# An antibody Fv against a cupin domain-containing protein

## The starting interface

The starting design is an antibody Fv that sits across strands and neighbouring loops of a cupin domain-containing protein from Pseudomonadota. Every structure and effect on binding described here is computed, not measured.

Target sequence: MEMSEEAAELGPIATKVLYEDDDIRIWDQRLEPGQLLPPHKHECDYLLCDVSGDLIEAESLPGNEGEFEGRIELNVRRGNAILVRKGGVEQARNIGKQPFRAILIEYKD

Starting design: VH: QVQLQESGPGLVAPSQSLSITCTVSGFSLTINSVNWVRQPPGKGLEWLGMISSRGITNYNSALKSRLSISKDNSKSQVFLKMNSLHTDDTARYYCARLFGSTDNYWGQGTTVTVSS VL: DIVLTQSPASLSASVGETVTITCRASGNINGDLAWYQQKQGKSPQLLVYYASFLADGVPSRFSGSGSGTQYSLKINSLQPDDFGSYYCQHAGYPSTFGGGTKLEIK

Modelled complex:
């Protein structure tokens, strides 16, 4: 139980909640070129639906329980959708030249 | 082991071009970016630019007209080119991985002196 | 590009003291700030990312804080091994470094 005096806090998984009910939560995700999506944890399985952009870099962080480990750069492909299992602790950055937009749909199980 | 190693010309005349090679090992340029940073003698760090896995570049705005970053994935090499050198460009030049929460690695740097 | 202004430019302190170094950004950087330590003759080493997260292996006596345009690095119970230069960095693109703070231990 060793904690620093100024323990860091994880932030939200995306930019803004667009819709929420008992079963799902839908997020708008927007990152300007160079902008960081700060350290966060995915508490739910979610769909990631790309709207626009170029390239995102992502890194798993300490405490990660998700399927992805390490660091990767991911191409943004308009209309692409993937299901990601919960438990990831990560951060991401838009390293492309276009604004990144995505819709995330969390499944509240 | 992640390693980055810079190799440069040492001494270059003003108005000429600088070329530095960063050779990397322990990671792939096909999924990672590389940054360039310099440090003039006795002074602070100055970020120069980066190249992404797809070859997307970002540059320090004050220097971008003189900078070019490129790479050869098959040789695990990243290249920095700077044109129209001034004596102010004398510095130690580093290549580094800087998207660095837990994964931040620097080369040892190579000194470049710009002098007549 | 974001301009980072570090204070102080130099600082002397005794072993066991607590010191704070500040970094002010020319615009809101939303916590996207890192801190580096550079010992003489060595490459920089990451201390803090996203304002307050400690890098792997960094002692808990280091801590970062701040938001918006105002950030600080605090070193509690200063050790002899802490002397050197410290730099803040806006880690977005284009990236920038602060001017540095030289910490001398007496």
């Amino acid at each position: 139980m060793e904690m620093s005096e100024e323990a860091a806090e994880l932030g939200p998984i995306a930019t803004k909640v667009l819709y929420e009910d008992d079963d799902i939560r839908i997020w708008d995700q927007r990152l300007e070129p160079g902008q960081l999506l700060p350290p966060h944890k995915h508490e739910c399985d979610y769909l990631l639906c790309d709207v626009s952009g170029d390239l995102i870099e992502a890194e798993s962080l300490p405490g990660n329980e998700g399927e992805f480990e390490g660091r990767i750069e991911l191409n943004v492909r308009r209309g692409n959708a993937i299901l990601v299992r919960k438990g990831g602790v990560e951060q991401a950055r838009n390293i492309g030249k276009q604004p990144f937009r995505a819709i995330l749909i969390e499944y509240k199980d | 082991q992640v390693q980055l190693q810079e190799s440069g010309p040492g001494l270059v005349a003003p108005s000429q071009s600088l070329s530095i090679t960063c050779t990397v090992s322990g990671f792939s340029l096909t999924i990672n970016s590389v940054n360039w940073v310099r440090q003039p003698p006795g002074k602070g760090l100055e970020w120069l630019g980066m190249i992404s896995s797809r070859g997307i570049t970002n540059y320090n705005s004050a220097l971008k007209s003189r900078l070019s970053i490129s790479k050869d994935n098959s040789k695990s090499q990243v290249f920095l080119k700077m044109n129209s050198l001034h004596t102010d460009d004398t510095a130690r030049y580093y290549c580094a991985r800087l998207f660095g929460s837990t994964d931040n690695y620097w080369g040892q740097g190579t000194t470049v002196t710009v002098s007549s | 590009d974001i301009v980072l202004t570090q204070s102080p430019a130099s600082l002397s302190a005794s072993v066991g003291e607590t010191v704070t170094i500040t970094c002010r950004a020319s615009g809101n950087i939303n916590g996207d700030l890192a801190w580096y330590q550079q010992k003489q003759g060595k490459s920089p080493q990451l201390l803090v990312y996203y304002a307050s997260f400690l890098a792997d292996g960094v002692p808990s006596r280091f801590s970062g804080s701040g938001s918006g345009t105002q950030y600080s690095l605090k070193i509690n119970s200063l050790q002899p091994d802490d002397f050197g230069s410290y730099y803040c960095q806006h880690a977005g693109y284009p990236s920038t470094f602060g001017g540095g703070t030289k910490l001398e231990i007496k």

Numbering runs sequentially along each chain. Heavy-chain S33 and S53 hydrogen-bond to target E73, while CDR-H3 lies over target E57, E59 and R71. Light-chain aromatic rings cover target L36, P39 and L61, and light-chain D32 pairs with target R93. Each round mutates the parent, meaning the best design so far.

## Around target L36, E59 and R93

Round 1 makes light-chain D32Q and A91Q. The aspartate touches target L36 and forms a salt bridge with R93, which the alanine grazes. Does predicted binding get worse or better?

Much worse, most likely. The variant cannot be placed reliably on the target. Losing the charge pair or crowding target R93 could be responsible.

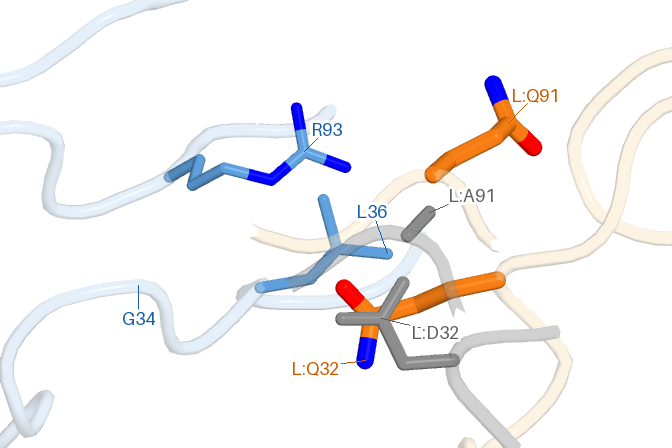
Light-chain D32Q and A91Q are shown with old side chains gray, new ones orange, and target G34, L36 and R93 blue. In every panel, a dashed line is a polar contact in that particular model; the text counts only contacts that most of the models share.

Round 2 combines heavy-chain F99R with light-chain Y50E. The phenylalanine lies against target E57, E59, R71 and Q91, among others, and the tyrosine covers L36, P38 and P39. Does the pair weaken or strengthen modelled binding?

It weakens it greatly, leaving no dependable binding mode. Charged side chains are probably poor substitutes for these broad rings.

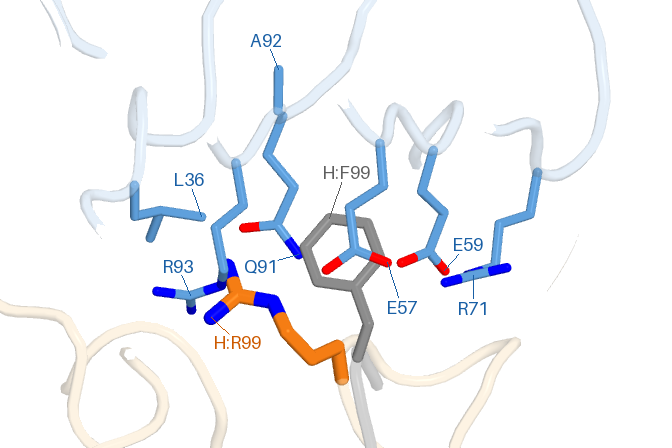
Heavy-chain F99R is overlaid on the parent's pose near target E57, E59, R71 and R93.

Round 3 makes light-chain D32Y and Y49L, replacing the partner of target R93 and a framework ring resting on target L61. Is this variant expected to bind worse than the parent?

Yes, far worse, with no trustworthy placement. The missing salt bridge is a suspect shared with round 1.

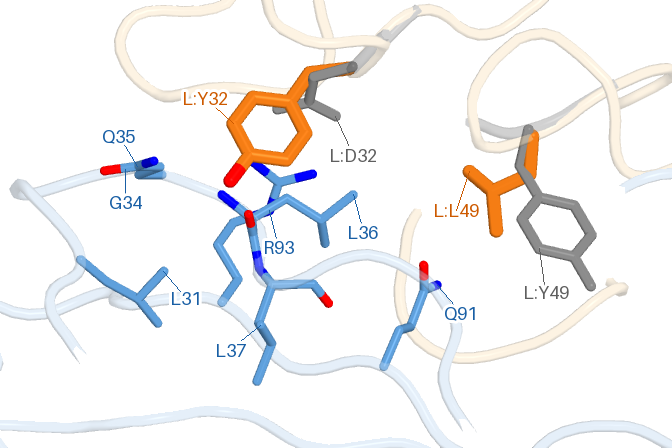
Light-chain D32Y and Y49L are overlaid on the parent's pose with target L36, Q91 and R93.

Round 4 pairs heavy-chain F99G with light-chain Y49L, removing the rings beside target E57 and L61, respectively. Does this improve complementarity?

No, predicted binding worsens. The leucine still reaches target L61, but the glycine only brushes E59 and R71. Heavy-chain S101 and T102 lose hydrogen bonds to target E59, suggesting a less well supported loop.

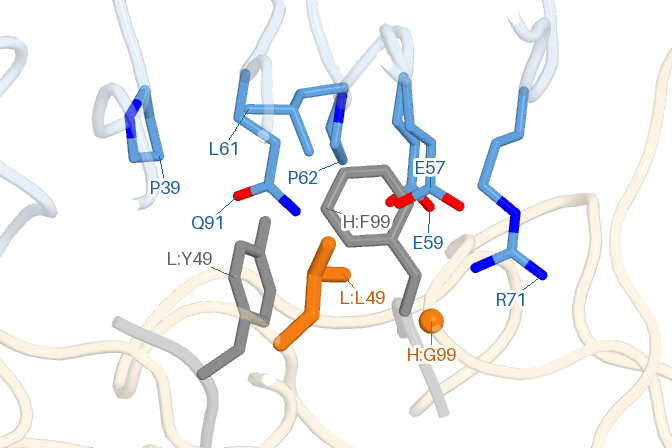
Heavy-chain F99G and light-chain Y49L appear with target E57, E59, L61 and R71.

## The light-chain rim and the heavy-chain loops

Round 5 introduces heavy-chain N104D and light-chain G31K. Neither original residue keeps a steady contact with the target. True or false: predicted binding changes very little?

False; it improves, and both mutations enter the parent. Light-chain K31 forms a salt bridge with target E6, a plausible source of the gain. Heavy-chain D104 has no lasting contact but could act indirectly. Meanwhile, heavy-chain N32 gains a hydrogen bond to target R71, and heavy-chain T102 loses its bonds to target E59.

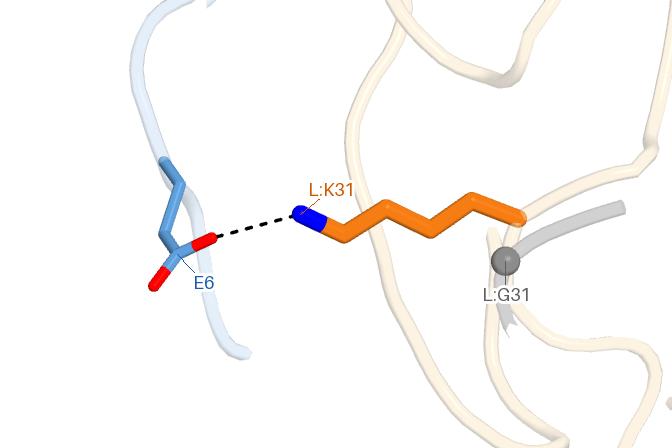
Light-chain G31K is shown with target E6.

Round 6 makes heavy-chain S53R and D103P. The serine hydrogen-bonds to target E73, and the aspartate's backbone to target R71. Would you expect a weaker or stronger grip?

Much weaker, by prediction, and no clear pose emerges. Arginine may be too bulky despite its complementary charge, and proline may distort CDR-H3.

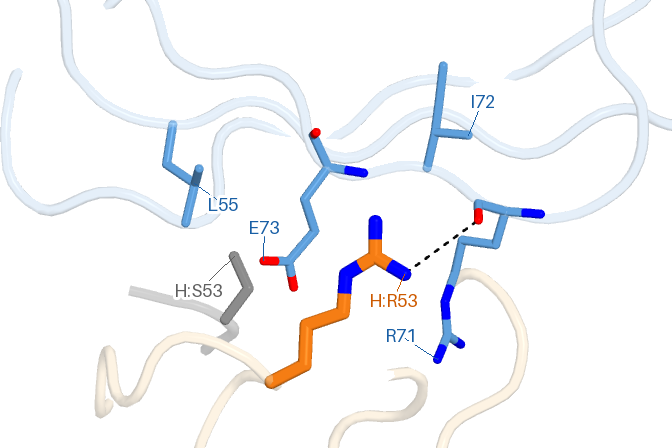
Heavy-chain S53R appears with target L55, R71, I72 and E73.

Round 7 makes heavy-chain L98F and T102R, where the old residues lightly touch target R71 and E59, respectively. Does modelled binding get worse or better?

Far worse, most likely. The phenylalanine meets target R93 and the arginine forms a salt bridge with target E59, but CDR-H1 loses contacts along target R71 to E73. The local gains seem to cost a more valuable attachment.

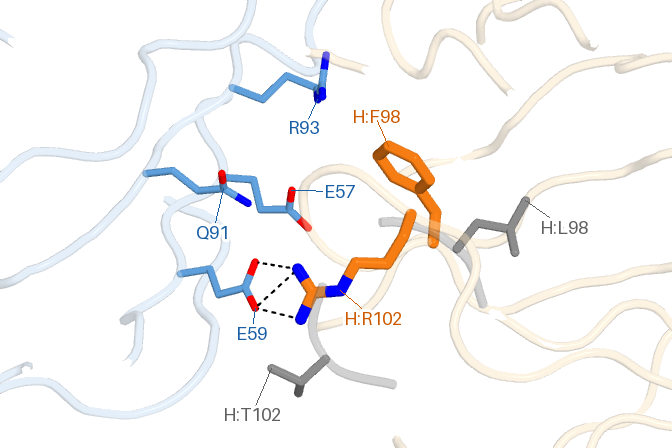
Heavy-chain T102R and L98F appear near target E59 and R93, with the parent overlaid on the new pose.

## Along target R71 to E73

Round 8 makes heavy-chain I31S and S52T. The isoleucine rests on target I72 and bonds backbone to backbone with E73; the serine skims target L55, E73 and I95. Does predicted binding weaken or strengthen?

Neither; it is about steady, and the parent stays. Heavy-chain S31 keeps the backbone bond but gives up target I72, while heavy-chain T52 settles against target L55 and I95. Gains and losses may cancel.

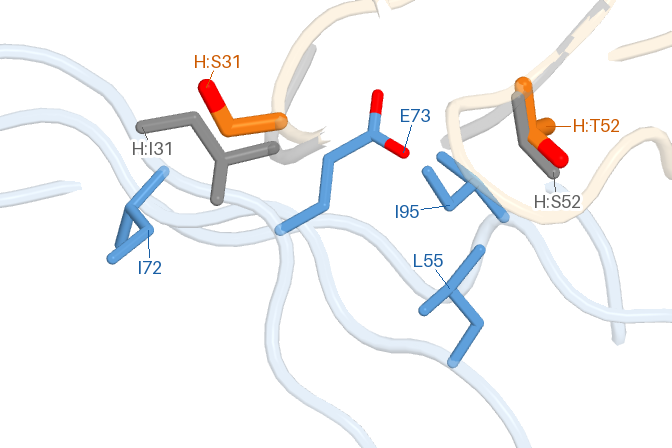
Heavy-chain I31S and S52T appear with target L55, I72, E73 and I95.

Round 9 makes heavy-chain I31T and F99L. The isoleucine lies along target I72 and E73, and this parent's phenylalanine contacts target L36, E57 and Q91 to R93. Is the variant predicted to bind worse?

Yes, it is worse. Threonine retains the backbone bond, while leucine trades the ring's packing for a backbone bond to target R71. Round 8 tolerates a similar CDR-H1 change, making the leucine the likelier cause.

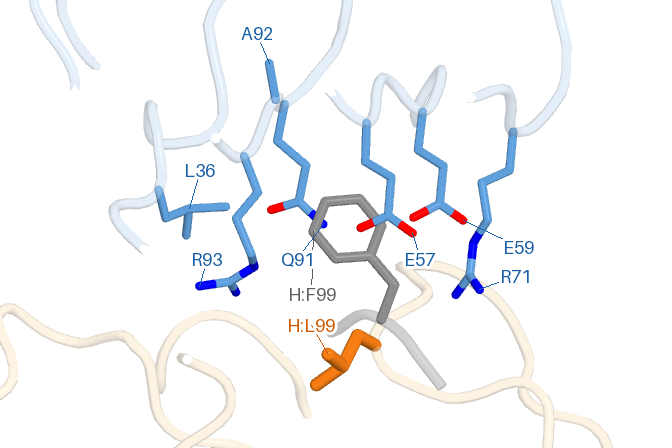
Heavy-chain F99L is shown among target L36, E57, R71 and Q91.

Round 10 combines heavy-chain R97Q with light-chain D32V. The arginine sits near the similarly charged target R71, and the aspartate pairs with target R93. Does complementarity improve?

No, computed binding worsens sharply, without a credible pose. Any relief of repulsion is apparently outweighed, perhaps by losing the salt bridge again.

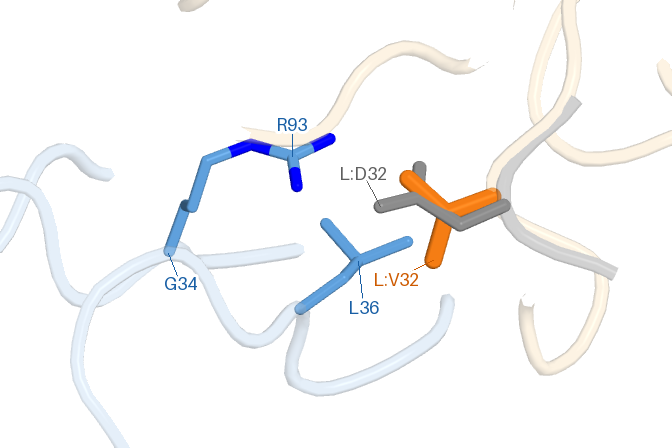
Light-chain D32V is overlaid on the parent's pose beside target G34, L36 and R93.

## The tip of CDR-H3

Round 11 makes heavy-chain F99R and S101K, replacing the ring beside target Q91 and R93 and a serine bonded to target E59. True or false: predicted binding hardly changes?

False; it deteriorates severely, and the placement becomes uncertain. This patch mixes glutamates with target R71 and R93, so added positive charges may meet repulsion as well as attraction.

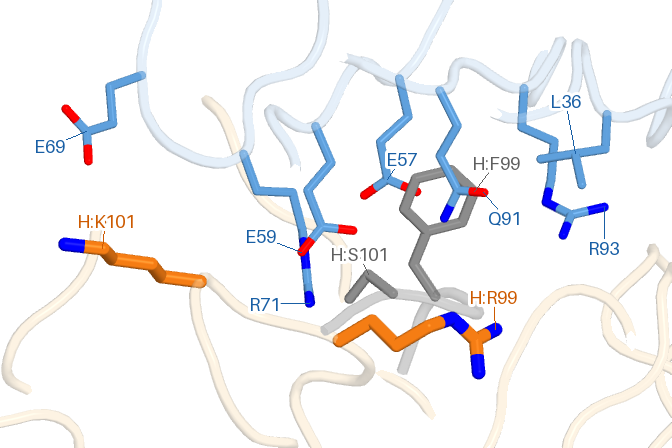
Heavy-chain F99R and S101K are overlaid on the parent's pose among target E57, E59, R71 and R93.

Round 12 makes heavy-chain F99W and G100D. The phenylalanine spans target L36, E57 and Q91 to R93, and the glycine just reaches Q91. Does the modelled grip weaken or strengthen?

It weakens greatly. Tryptophan lies against target R71 instead, and aspartate pairs with target R93 but approaches the negative E59. CDR-H1 again loses its strand contacts, suggesting that bulk or charge displaces the binder.

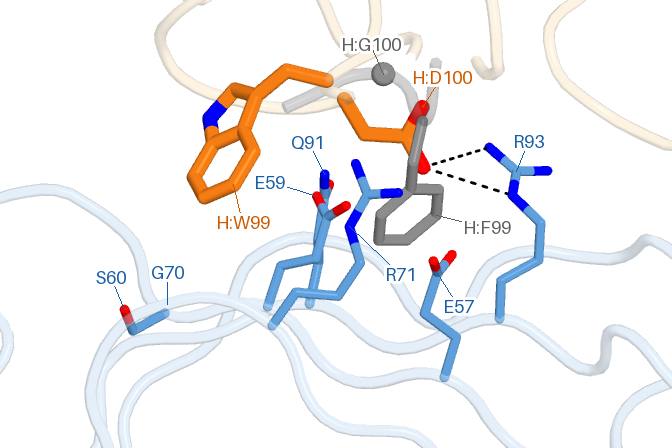
Heavy-chain F99W and G100D appear with target E59, R71, Q91 and R93.

Round 13 makes heavy-chain F99G and T102R, replacing that same ring and a threonine in faint contact with target E59. Does predicted binding get worse or better?

Better, most likely, and both mutations carry forward. The glycine's backbone bonds to target R93. The arginine stretches along target E59, L61 and P62, hydrogen-bonding to E59 through its own backbone and also to the backbone of S60. Each mutation loses with another partner in rounds 4 and 7, so they may cooperate: glycine could give the loop freedom to seat the arginine.

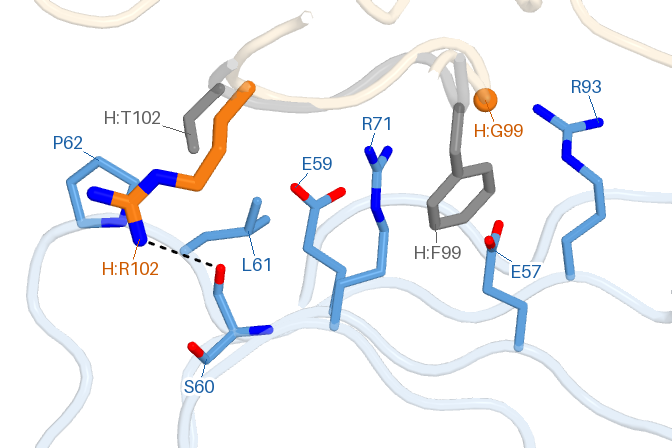
Heavy-chain F99G and T102R appear with target E59, S60, L61, P62 and R93.

## The surrounding loops

Round 14 pairs heavy-chain R54S with light-chain D56L. The arginine touches target L55 and hydrogen-bonds to D54 and N75; the aspartate grazes target P62. Does computed binding weaken or strengthen?

Neither; it stays about level, and the parent is retained. Serine still meets target L55, while leucine finds no steady partner. New contacts, including a salt bridge from heavy-chain R102 to target E69, may offset the lost bonds.

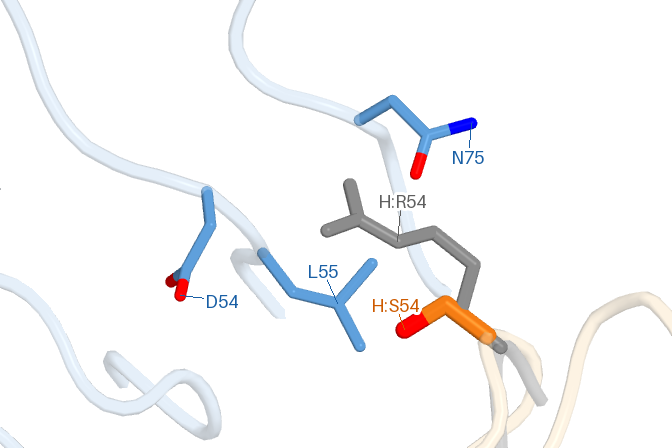
Heavy-chain R54S is shown beside target D54, L55 and N75.

Round 15 makes heavy-chain I31V and D103S. The isoleucine holds target I72 and E73, and the aspartate lies near the like charge of target E59. Is predicted binding worse than the parent's?

Yes, far worse. Serine removes the repulsion but makes no lasting contact, and valine lacks the backbone bond to target E73. Since serine and threonine keep that bond in rounds 8 and 9, a shifted pose seems likelier than a simple size effect.

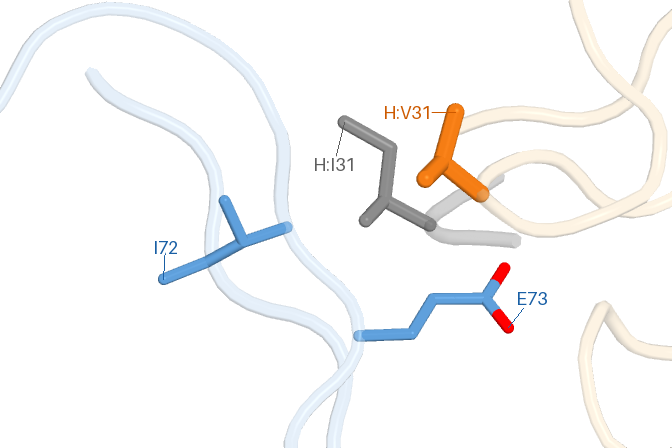
Heavy-chain I31V is shown beside target I72 and E73.

Round 16 combines heavy-chain N58H with light-chain Y93F. The asparagine hydrogen-bonds to target K97, and the tyrosine leans on target R93 and I95. Does this improve complementarity?

Yes, predicted binding improves, and this becomes the parent. Histidine lies against target K97 and bonds to the backbone of I95. Phenylalanine covers target G34 and I95, and light-chain A91 gains a backbone bond to target R93. The rings probably fit more closely around I95, though their contributions cannot be separated.

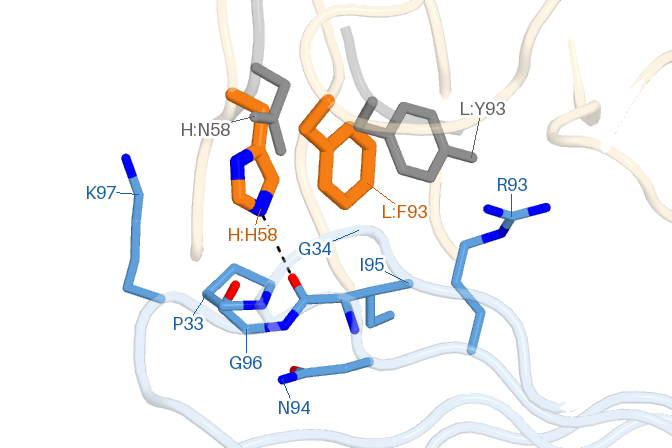
Light-chain Y93F and heavy-chain N58H appear with target G34, R93, I95 and K97.

Round 17 makes heavy-chain S53M and light-chain S52E. These serines hydrogen-bond to target E73 and E9, respectively. True or false: modelled binding changes very little?

False; it deteriorates, so neither mutation is kept. Methionine contacts target L55, E73 and L74 but bonds only through its backbone, and glutamate scarcely reaches target E9. Extra packing apparently cannot replace hydroxyls suited to these acidic partners.

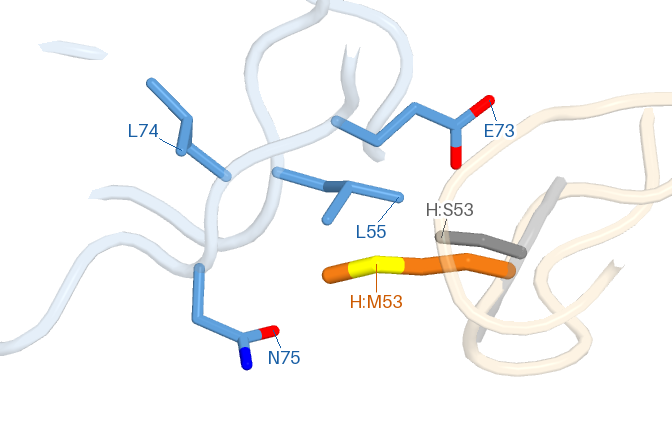
Heavy-chain S53M appears with target L55, E73, L74 and N75.

## The whole interface

The best design comes from round 16 and is predicted to bind far better than the start, in a confidently modelled pose. It carries heavy-chain N58H, F99G, T102R and N104D, plus light-chain G31K and Y93F.

Final design: VH: QVQLQESGPGLVAPSQSLSITCTVSGFSLTINSVNWVRQPPGKGLEWLGMISSRGITHYNSALKSRLSISKDNSKSQVFLKMNSLHTDDTARYYCARLGGSRDDYWGQGTTVTVSS VL: DIVLTQSPASLSASVGETVTITCRASGNINKDLAWYQQKQGKSPQLLVYYASFLADGVPSRFSGSGSGTQYSLKINSLQPDDFGSYYCQHAGFPSTFGGGTKLEIK

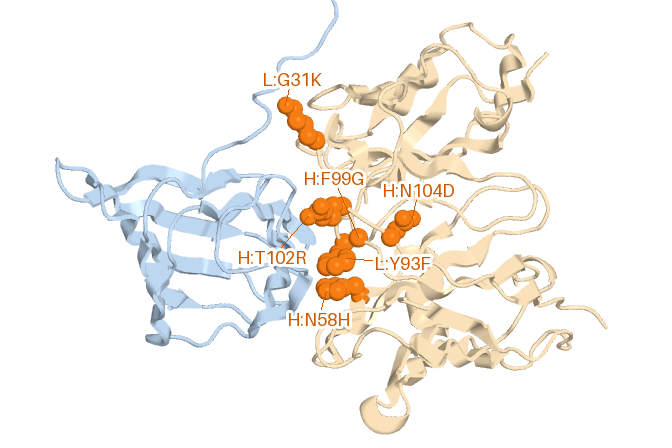
The final complex shows the target in pale blue and the binder in pale orange, with side chains changed from the start as orange spheres.

On the heavy chain, the predictions favor keeping CDR-H1 hydrogen-bonded along target R71 to E73, with a small hydroxyl side chain at heavy-chain 53. They favor heavy-chain G99 and R102 together, reaching target R93 and E59 to P62, and heavy-chain H58 with light-chain F93 around target I95.

On the light chain, they favor aspartate at 32 opposite target R93 and retain aromatic rings over target L36, P39 and L61. Light-chain K31 is favored alongside heavy-chain N104D, although its bridge to target E6 is not among the final contacts.

They disfavor variants that remove light-chain D32, enlarge heavy-chain S53, put arginine at heavy-chain 99, or gain a salt bridge while loosening the hold on the target's E73 strand.